Side-chain replacements in an antibody Fv modelled against the CFEM domain of PGA10

A glutamate set between a glycine and a proline, the lone charge in a loop rich in hydrophobic side chains, was the most distinctive residue of the site. The target was the CFEM domain of PGA10, a GPI-anchored hemophore from Candida albicans, and the binder was an antibody Fv. All structures and binding effects described here were predicted by a model, and none is an experimental finding.

Target sequence: NAYTAYPSVAKTASINGFADKIYDQLPECAKECVKQSTSNTPCPYWDTGCLCVMPQFGGAIGDCVAKNCKGKEVDSVESLATSICSSAGVGEPYWMIPSSVSDALAKAANAA

Starting Fv: VH: EVQLVQSGAEVKKPGSSVKVSCKASGYISIYDKFSWVRQAPGQGLEWMGEIYLRDGLTYYAQKFQGRVTITADESTSTAYMELSSLRSEDTAVYYCARSNQYKRLYDYWGQGTLVTVSS VL: NFMLTQPHSVSESPGKTVTISCTRSSGSISKHPVQWYQQRPGSAPTTVIYRSSERPSGVPDRFSGSIDSSSNSASLTISGLKTEDEADYYCQSSQRFKHIYVFGGGTKLTVL

Computed backbone of the complex, before any changes:
Amino acid sequence: NAYTAYPSVAKTASINGFADKIYDQLPECAKECVKQSTSNTPCPYWDTGCLCVMPQFGGAIGDCVAKNCKGKEVDSVESLATSICSSAGVGEPYWMIPSSVSDALAKAANAA
Amino acid sequence: EVQLVQSGAEVKKPGSSVKVSCKASGYISIYDKFSWVRQAPGQGLEWMGEIYLRDGLTYYAQKFQGRVTITADESTSTAYMELSSLRSEDTAVYYCARSNQYKRLYDYWGQGTLVTVSS
Amino acid sequence: NFMLTQPHSVSESPGKTVTISCTRSSGSISKHPVQWYQQRPGSAPTTVIYRSSERPSGVPDRFSGSIDSSSNSASLTISGLKTEDEADYYCQSSQRFKHIYVFGGGTKLTVL
Repeated sequence: NAYTAYPSVAKTASINGFADKIYDQLPECAKECVKQSTSNTPCPYWDTGCLCVMPQFGGAIGDCVAKNCKGKEVDSVESLATSICSSAGVGEPYWMIPSSVSDALAKAANAA
Repeated sequence: EVQLVQSGAEVKKPGSSVKVSCKASGYISIYDKFSWVRQAPGQGLEWMGEIYLRDGLTYYAQKFQGRVTITADESTSTAYMELSSLRSEDTAVYYCARSNQYKRLYDYWGQGTLVTVSS
Repeated sequence: NFMLTQPHSVSESPGKTVTISCTRSSGSISKHPVQWYQQRPGSAPTTVIYRSSERPSGVPDRFSGSIDSSSNSASLTISGLKTEDEADYYCQSSQRFKHIYVFGGGTKLTVL
């Protein structure tokens, strides 16, 4: 796939195209989780839509969230991730994560 | 424009298997997925399963789990659906559908393949 | 899992407007985008609406889709009905992260 040139990357630090969109809205338990490296993906680090379709990237975030968040915190992360991926032009299921991670998130969301 | 061309109609005996092909014209990408949907005579559409090209992962409707296998051959731009242990109620038109998960998000459908299961 | 309920049939005269409903039994319909497919007799389905309200290239703008969160339903609205619109119409939605896809039972539209 060819990538279209994206807006120039600011010389200031930024996390990645996924995290930057939702960081301030995330529950505290998830903020470190979204700081995953993008280097195991073919994606430019700023490309939200590309990162959304990479199970290795979303899976690492999801595993971390399942371990560190529970209940409505998990629901919030899933909602935010879905929203930014949809806005970036990604189709269903929007935020691509492995089935095992999806199961772990569901378990964490149901935890008291 | 993308076209999906499916293999021809088949007549099968109960207990046998059928494998239907779905060939895409043009380029396919790691963002593509193929889905399989069937329609028994006079009935509605029924989702069977899907395959994602980025990693080859498949997902199946519970009803077909254990009897359906979906595969893809990227070199020939062809997806396949195999349904085993056929019964008369598997008589249906089988459709493939293709969508892209990043831009161009809506489904394109193949023409359908009639599979008739009779003794 | 969930169900999508459509009226079995609707009819209306050429030039008029028809609305086909699609009600989701559980989970929020607004979180799970709805596709609408048209199937003329003897033909494969074609997409007329995706992501609840967007039209594929080539679909006339007299086709529109909408969501009503209060009734947990989606609607396909066809204005300026033409006899060629006589077809079966199916809604479809999903359960995010679970890769569960469900079609409604279908609605036969008769244009008289």

Residues were numbered sequentially along each chain, not by an antibody scheme. Each round made replacements in the parent, the best design so far, and was compared with it. The starting Fv had no reliable modelled position on the target, so its residues had no assignable contacts.

Round 1 made light-chain p.Ser94Tyr in CDR-L3, exchanging a small hydroxyl side chain for a large aromatic one. Predicted affinity stayed as poor as the parent's. The added ring did not give the Fv a defined position.

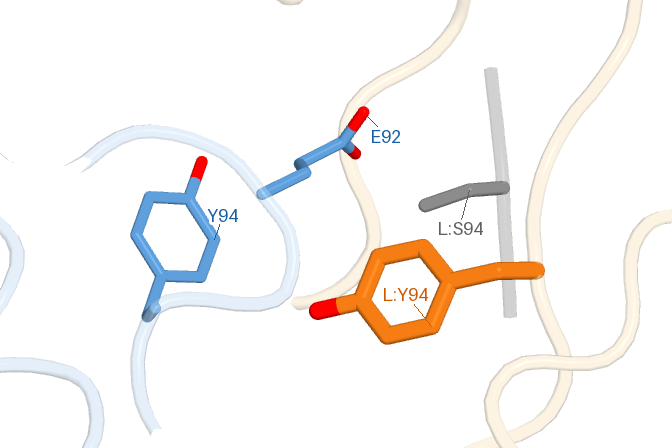
Light-chain p.Ser94Tyr, with the old side chain in gray, the new one in orange and target Glu92 and Tyr94 in blue. These views use one predicted model apiece and draw its polar contacts as dashes; the text goes by what most predictions agree on, which may be fewer bonds.

Round 2 combined heavy-chain p.Arg54Leu + p.Gln101Val, putting aliphatic groups in place of a charge in CDR-H2 and an amide in CDR-H3. The modelled interaction was about the same. No dependable complex formed, and the parent was kept.

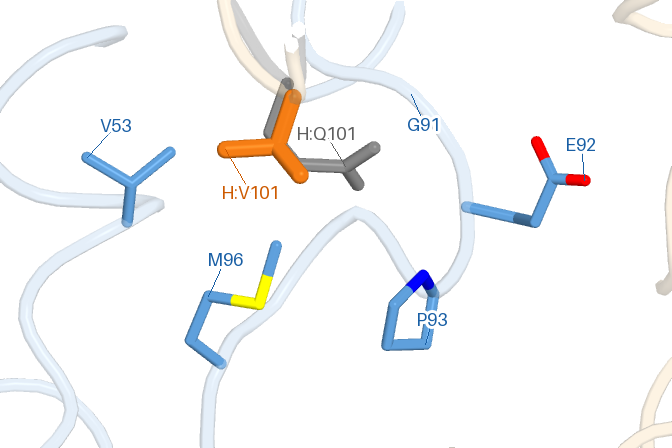
Heavy-chain p.Gln101Val with target Val53, Gly91, Glu92, Pro93 and Met96.

In round 3, heavy-chain p.Ile30Ser + p.Gln101Ala shortened side chains in CDR-H1 and CDR-H3. Predicted binding remained equally weak. Removing bulk from these loops left the placement of the Fv uncertain.

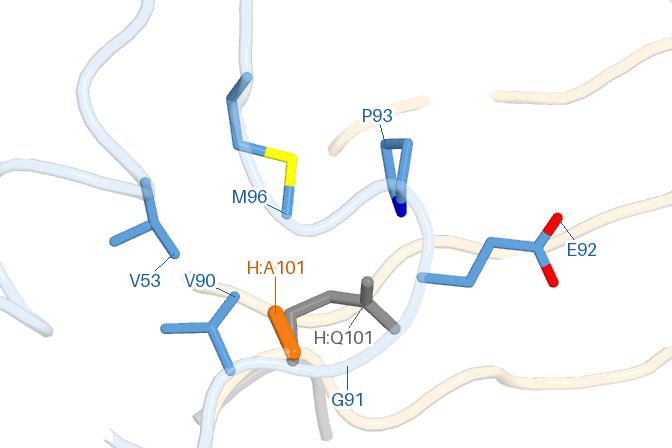
Heavy-chain p.Gln101Ala with target Val53, Val90 to Pro93, and Met96.

Round 4 removed positive charges from CDR-H2 and CDR-L3 through heavy-chain p.Arg54Phe + light-chain p.Lys98Asn. The pair was predicted to leave binding as poor as before, and neither the ring nor the amide could be assigned a partner.

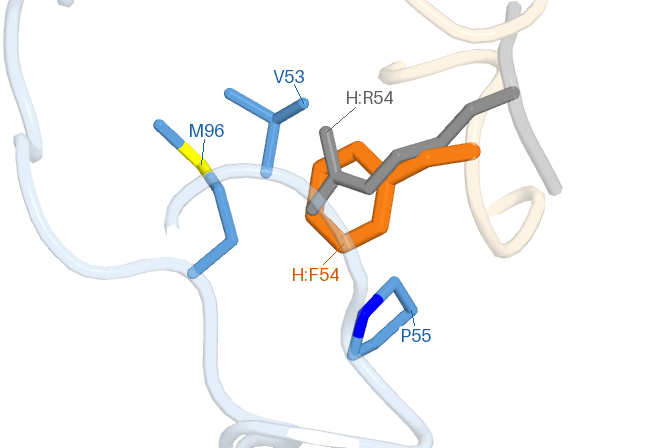
Heavy-chain p.Arg54Phe with target Val53, Pro55 and Met96.

Round 5 tested heavy-chain p.Tyr31Phe + p.Gln101Val + light-chain p.Phe97Ile, taking polar groups from CDR-H1 and CDR-H3 and a ring from CDR-L3. Predicted affinity was no higher, and the binding geometry stayed unresolved.

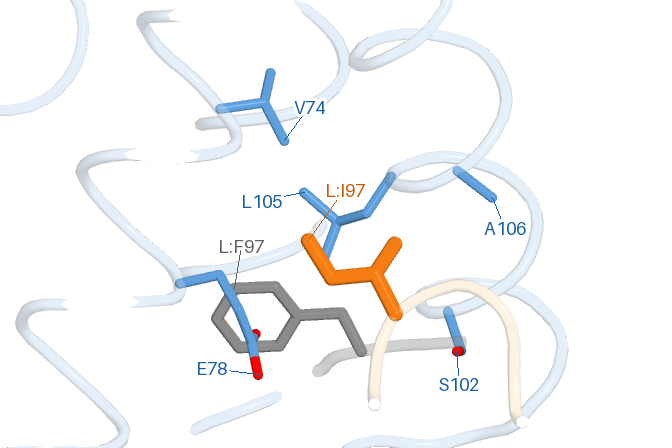
Light-chain p.Phe97Ile with target Val74, Glu78, Ser102, Leu105 and Ala106, the parent superimposed on the new pose.

Heavy-chain p.Arg54Leu + light-chain p.Ser94His + p.Phe97Val followed in round 6, removing a CDR-H2 charge while enlarging one CDR-L3 residue and shrinking another. The modelled interaction was just as weak, again with no trustworthy orientation.

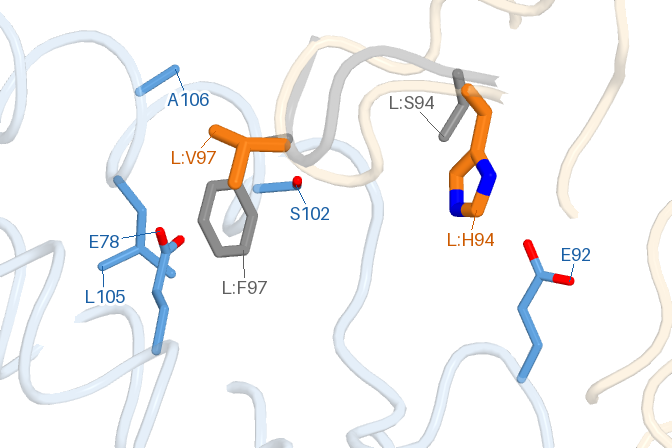
Light-chain p.Ser94His + p.Phe97Val with target Glu78, Glu92, Ser102, Leu105 and Ala106, the parent superimposed on the new pose.

Round 7 made heavy-chain p.Tyr52Ile + p.Tyr102Arg + light-chain p.Ser94Asp. CDR-H2 lost a ring, CDR-H3 traded one for a positive charge, and CDR-L3 gained an acid. Predicted binding did not improve, and no interface could be defined.

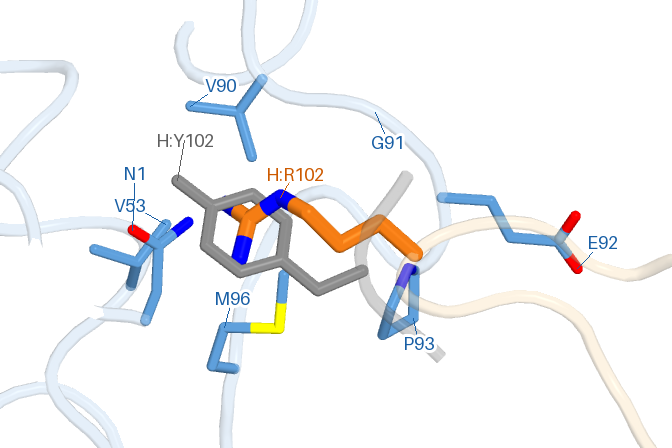
Heavy-chain p.Tyr102Arg with target Asn1, Val53, Val90 to Pro93, and Met96, the parent superimposed on the new pose.

In round 8, heavy-chain p.Tyr59Ser + p.Tyr102Gln exchanged tyrosines in CDR-H2 and CDR-H3 for smaller, neutral polar residues. Predicted affinity remained equally low, with the Fv still unsettled on the target.

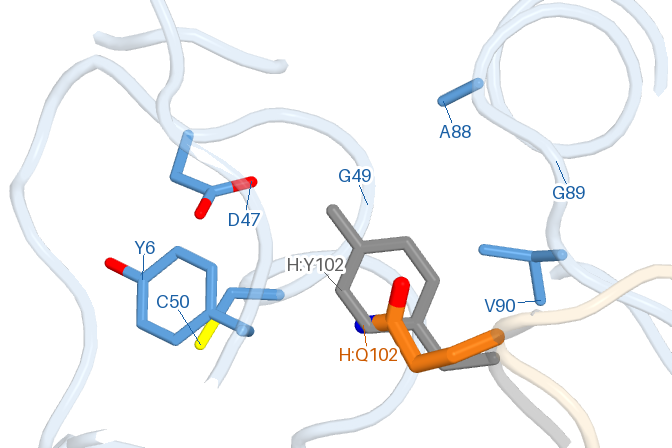
Heavy-chain p.Tyr102Gln with target Tyr6, Asp47, Gly49, Cys50 and Ala88 to Val90.

Round 9 made light-chain p.Pro33Lys, replacing a rigid CDR-L1 residue with a long, flexible, positive one. This made no difference to the poor modelled interaction, and the lysine had no reliable contacts.

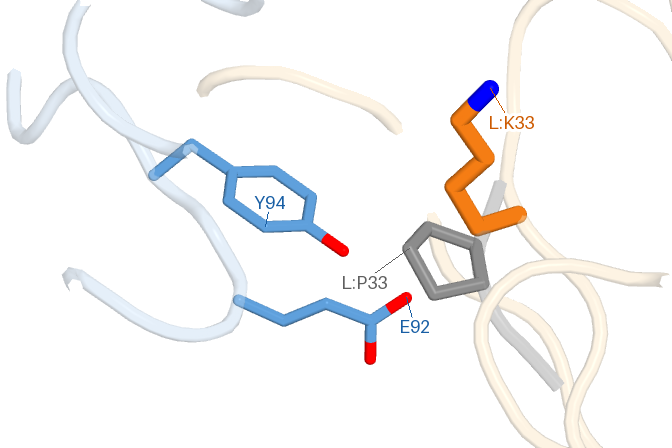
Light-chain p.Pro33Lys with target Glu92 and Tyr94.

Round 10 enlarged two CDR-L3 side chains through light-chain p.Ser94Met + p.Phe97Tyr. Binding was predicted to be as weak as the parent's. The added thioether and phenolic hydroxyl brought no defined complex.

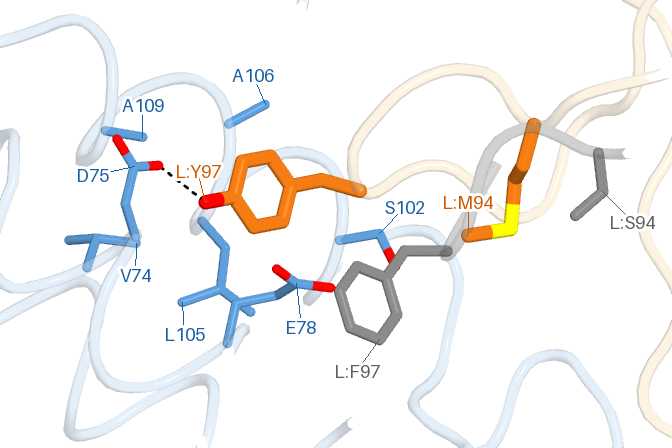
Light-chain p.Ser94Met + p.Phe97Tyr with target Val74, Asp75, Glu78, Ser102, Leu105, Ala106 and Ala109.

In round 11, light-chain p.Pro33Tyr put a bulky aromatic residue in place of the CDR-L1 proline. Predicted affinity stayed low and the placement uncertain, so the starting Fv remained the parent.

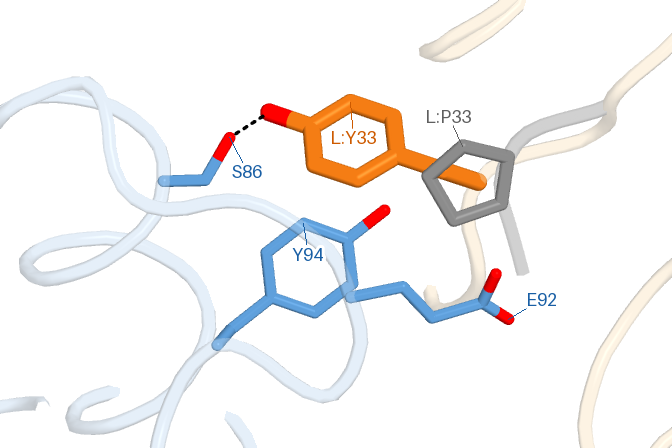
Light-chain p.Pro33Tyr with target Ser86, Glu92 and Tyr94.

Round 12 made light-chain p.Pro33Asp, giving the same position a short acidic side chain. The modelled interaction became far stronger, and this variant became the parent. The Fv now took a defined position, in which light-chain Asp33 lay against target Glu92 and Tyr94, formed a hydrogen bond with Tyr94 and bonded to Glu92 through its own backbone.

Proline lacks a backbone amide hydrogen, so its removal may have allowed the bond to target Glu92. Lysine and tyrosine had restored that hydrogen without benefit, however, which suggested that a short side chain able to accept a hydrogen bond from target Tyr94 also mattered. That fit apparently outweighed the cost of bringing the aspartate close to the negative charge of Glu92.

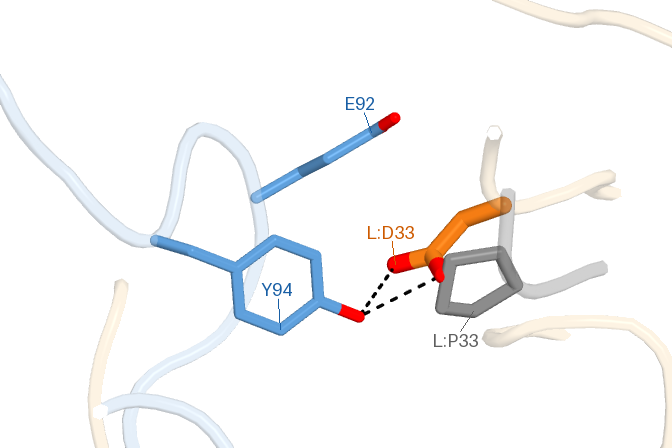
Light-chain p.Pro33Asp with target Glu92 and Tyr94.

Round 13 combined heavy-chain p.Tyr102Asp + light-chain p.Phe97Ile + p.His99Lys. In CDR-H3, Tyr102 had touched target Pro7 and Gly89. In CDR-L3, Phe97 had covered the target's helical residues Val74, Glu78, Ser102, Leu105 and Ala106, with its backbone bonded to Ser102, while His99 had rested on target Pro93 and Met96 and bonded to the backbone of Ile97. Predicted affinity was far lower, and the parent was retained. The variant no longer had a reliable position. Losing three rings while adding two charges probably disrupted packing on largely nonpolar surfaces, although no single replacement could be blamed.

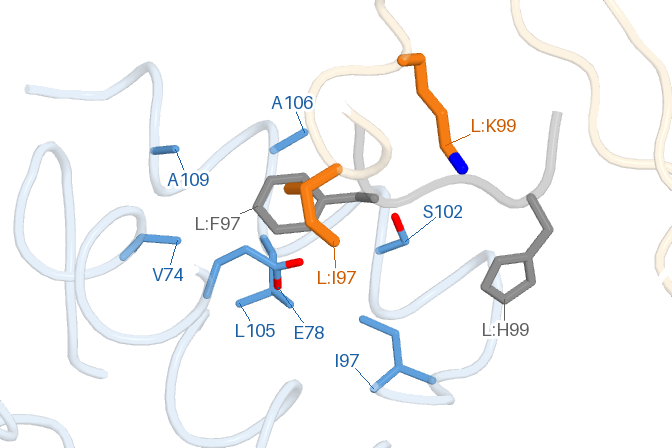
Light-chain p.Phe97Ile + p.His99Lys with target Val74, Glu78, Ile97, Ser102, Leu105, Ala106 and Ala109.

Round 14 made heavy-chain p.Tyr31Phe + p.Arg54Leu. Tyr31 in CDR-H1 had contacted target Tyr6 and Val53, and Arg54 in CDR-H2 had leaned on Val53 and hydrogen-bonded to its backbone. The pair was predicted to weaken binding greatly and was dropped. The defined complex disappeared here too. Both replacements removed hydrogen-bonding groups, and this parent may have depended on the arginine's bond to target Val53, but their effects were not separated.

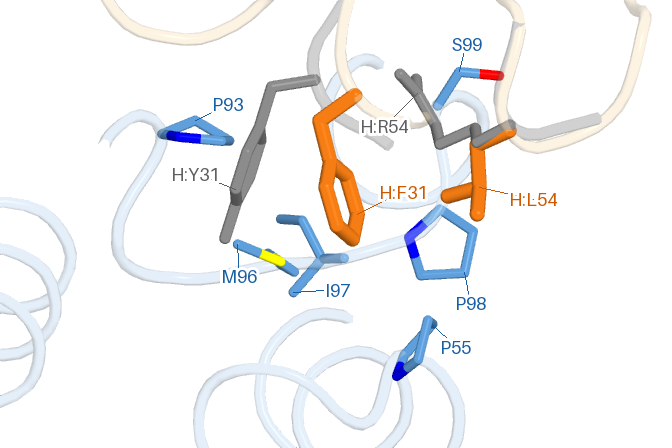
Heavy-chain p.Tyr31Phe + p.Arg54Leu with target Pro55, Pro93 and Met96 to Ser99, the parent superimposed on the new pose.

Round 15 tested heavy-chain p.Lys33Phe + p.Gln101Val + light-chain p.Tyr101Phe. Lys33 in CDR-H1 had made no consistent contact. Gln101 in CDR-H3 had touched target Val53 and Pro93 and shared a backbone-to-backbone hydrogen bond with Gly91, while Tyr101 in CDR-L3 had only grazed target Glu92. Predicted affinity was far higher, and all three replacements were carried forward.

The Fv shifted on the target. Heavy-chain Phe33 and Val101 both met target Met96, with the valine keeping the Val53 contact and the Gly91 bond, and light-chain Phe101 settled against target Glu92. Heavy-chain Tyr31 gained contact with target Met54, and heavy-chain Tyr52 reached Pro55 and bonded to the backbone of Val53. In exchange, heavy-chain Tyr102 left target Gly89, light-chain Asp33 stopped packing against Tyr94, and light-chain Arg51 lost a hydrogen bond to Ser86. Surrounding target Met96 with nonpolar side chains was a plausible source of the gain, but the credit belonged to the set. The valine had not helped in rounds 2 and 5, with other partners and before light-chain Asp33 was present.

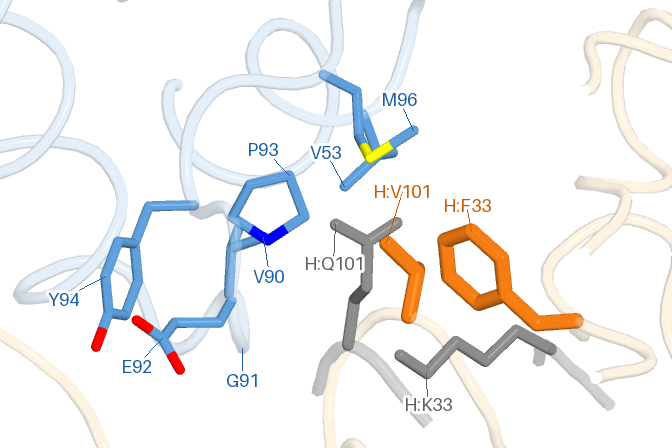
Heavy-chain p.Lys33Phe + p.Gln101Val with target Val53, Val90 to Tyr94, and Met96.

In round 16, heavy-chain p.Phe33Leu altered only the CDR-H1 residue that lay against target Met96. The modelled interaction got weaker, so phenylalanine stayed. Leucine scarcely reached the methionine, heavy-chain Tyr102 lost its backbone bond with target Gly91, and heavy-chain Tyr59 lost contact with Ser99. New hydrogen bonds, from heavy-chain Thr58 to target Ser99 and from light-chain Arg51 to the Val90 backbone, did not compensate, nor did renewed packing of light-chain Asp33 against Tyr94. Hydrophobicity alone seemed insufficient here, and the reach and flat face of the ring probably suited the methionine better.

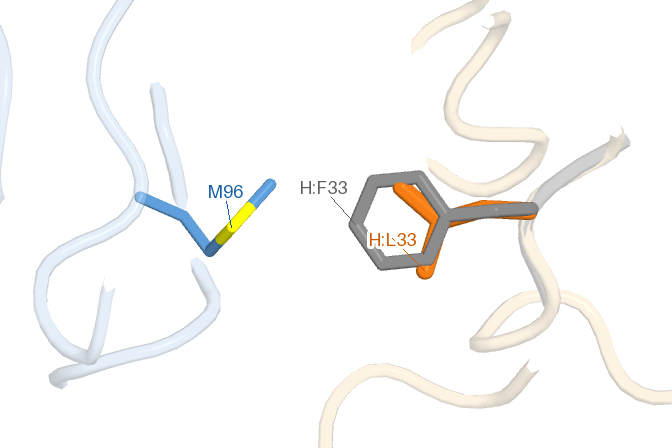
Heavy-chain p.Phe33Leu with target Met96.

Round 17 made heavy-chain p.Arg54Leu + p.Lys103Thr. In this parent, Arg54 in CDR-H2 had simply rested on target Met54, and Lys103 in CDR-H3 had no persistent partner. The pair was predicted to strengthen binding slightly and gave the new parent. Leucine kept the Met54 contact, while threonine also lacked a steady partner. Light-chain Asp33 regained its packing against target Tyr94, and the backbone of light-chain Phe97 bonded again to Ser102.

Leucine may have suited the nonpolar methionine, although the local contacts did not explain the small gain. The contrast with round 14 could reflect the different accompanying replacement, or the fact that heavy-chain Tyr52 now supplied the bond to the target Val53 backbone that the arginine had once made.

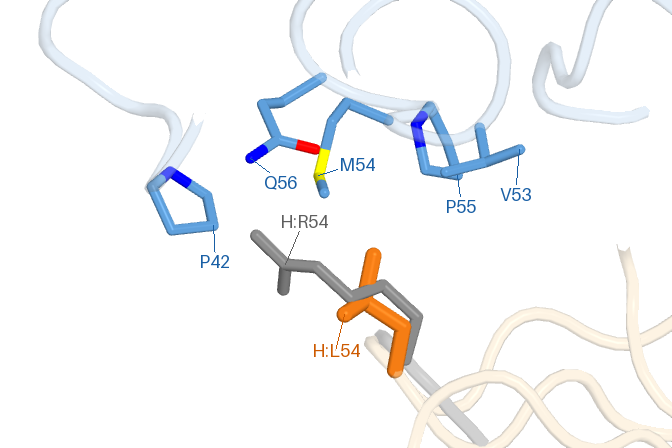
Heavy-chain p.Arg54Leu with target Pro42 and Val53 to Gln56.

Round 18 combined heavy-chain p.Val101Asn + light-chain p.Asp33Arg. The CDR-H3 valine had contacted target Val53 and Met96 and bonded to the Gly91 backbone, while the CDR-L1 aspartate had packed and hydrogen-bonded with Glu92 and Tyr94. Predicted affinity fell sharply, and the parent stood.

Asparagine retained the Val53 contact and Gly91 bond but lost target Met96. Arginine kept the bonds to target Glu92 and Tyr94 and added others to Ser86 and the Val90 backbone, yet it no longer packed against Glu92 and formed no salt bridge with it. Heavy-chain Tyr102 lost its hold on target Gly49 and Val53, whereas heavy-chain Tyr31 reached Ala2 and Tyr3 and heavy-chain Leu54 reached Pro55. Close packing around target Met96 and Glu92 appeared to be worth more than extra hydrogen bonds or relief of charge repulsion, though either replacement could have caused most of the loss.

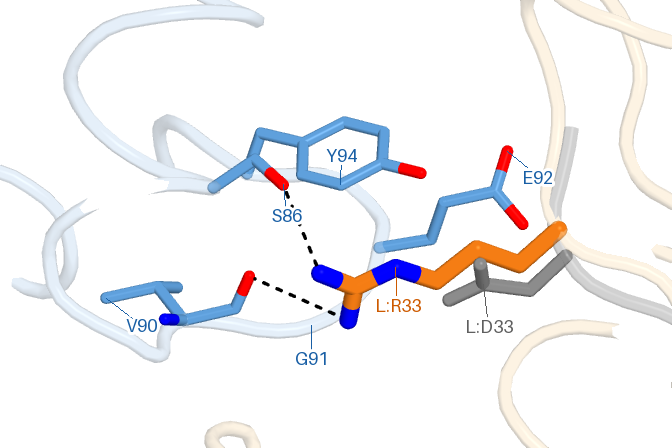
Light-chain p.Asp33Arg with target Ser86, Val90, Gly91, Glu92 and Tyr94.

Round 19 tested light-chain p.Arg51Leu + p.Ser94Thr + p.Phe97Asn. Arg51 in CDR-L2 had bonded to the backbone of target Gly89. In CDR-L3, Ser94 had bonded to target Glu92, and Phe97 had covered Val74, Glu78, Leu105, Ala106 and Ala109, with its backbone bonded to Ser102. Predicted affinity was essentially unchanged, and the parent was kept.

Leucine made no lasting contact, and asparagine touched only target Glu78. Light-chain Arg96 lost its salt bridges to target Asp75 and Glu78, and heavy-chain Tyr102 lost its bond to the Gly49 backbone. Threonine, however, kept the bond to target Glu92 and now packed against that residue, as did light-chain His32. Either the closer fit around Glu92 offset the losses, or the helical contacts contributed less than their extent suggested.

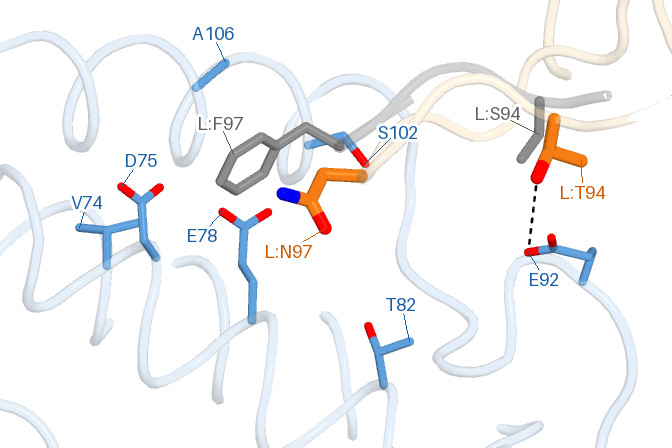
Light-chain p.Ser94Thr + p.Phe97Asn with target Val74, Asp75, Glu78, Thr82, Glu92, Ser102 and Ala106.

The best design overall was the round 17 variant, which had a confidently modelled interface and far higher predicted affinity than the starting Fv. It carried heavy-chain p.Lys33Phe + p.Arg54Leu + p.Gln101Val + p.Lys103Thr and light-chain p.Pro33Asp + p.Tyr101Phe.

Final Fv: VH: EVQLVQSGAEVKKPGSSVKVSCKASGYISIYDFFSWVRQAPGQGLEWMGEIYLLDGLTYYAQKFQGRVTITADESTSTAYMELSSLRSEDTAVYYCARSNVYTRLYDYWGQGTLVTVSS VL: NFMLTQPHSVSESPGKTVTISCTRSSGSISKHDVQWYQQRPGSAPTTVIYRSSERPSGVPDRFSGSIDSSSNSASLTISGLKTEDEADYYCQSSQRFKHIFVFGGGTKLTVL

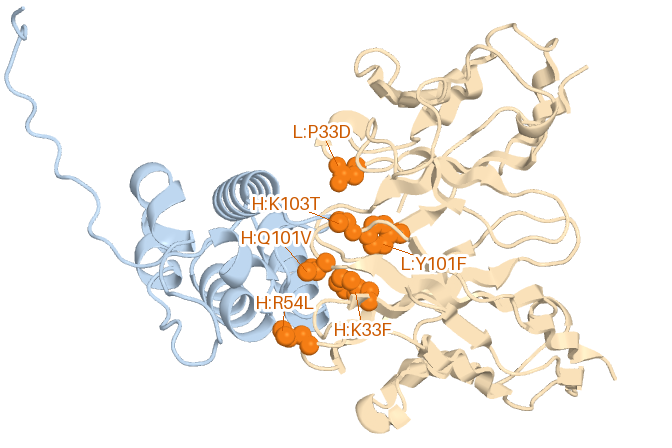
The whole final complex, with the target in pale blue, the Fv in pale orange and the side chains that differ from the start as orange spheres.

Taken together, the predictions favored a binder that gripped the target loop from Gly89 to Pro98 with both polar and nonpolar groups. At target Glu92 and Tyr94, they favored a short hydrogen-bond acceptor at light-chain position 33, where aspartate far outperformed proline, lysine and tyrosine despite its charge. Light-chain His32, Ser94 and Phe101 and heavy-chain Arg104 completed the surroundings of the glutamate. At target Met96 and Val53, they favored an aromatic ring at heavy-chain position 33 and, on evidence from combined replacements only, a compact nonpolar residue at heavy-chain position 101. Heavy-chain Tyr52, Tyr59 and Tyr102 added packing together with hydrogen bonds to the target backbone.

The contacts of light-chain Arg96 and Phe97 with the target helices appeared more negotiable, and leucine at heavy-chain position 54 was part of a gain only after the pose had shifted. The predictions disfavored shrinking heavy-chain Phe33 to leucine, as well as combinations that put charges at heavy-chain position 102 and light-chain position 99, or a polar residue at heavy-chain position 101 with a long basic one at light-chain position 33. Close fit around target Glu92 and Met96 was a better guide to predicted affinity than simple pairing of opposite charges.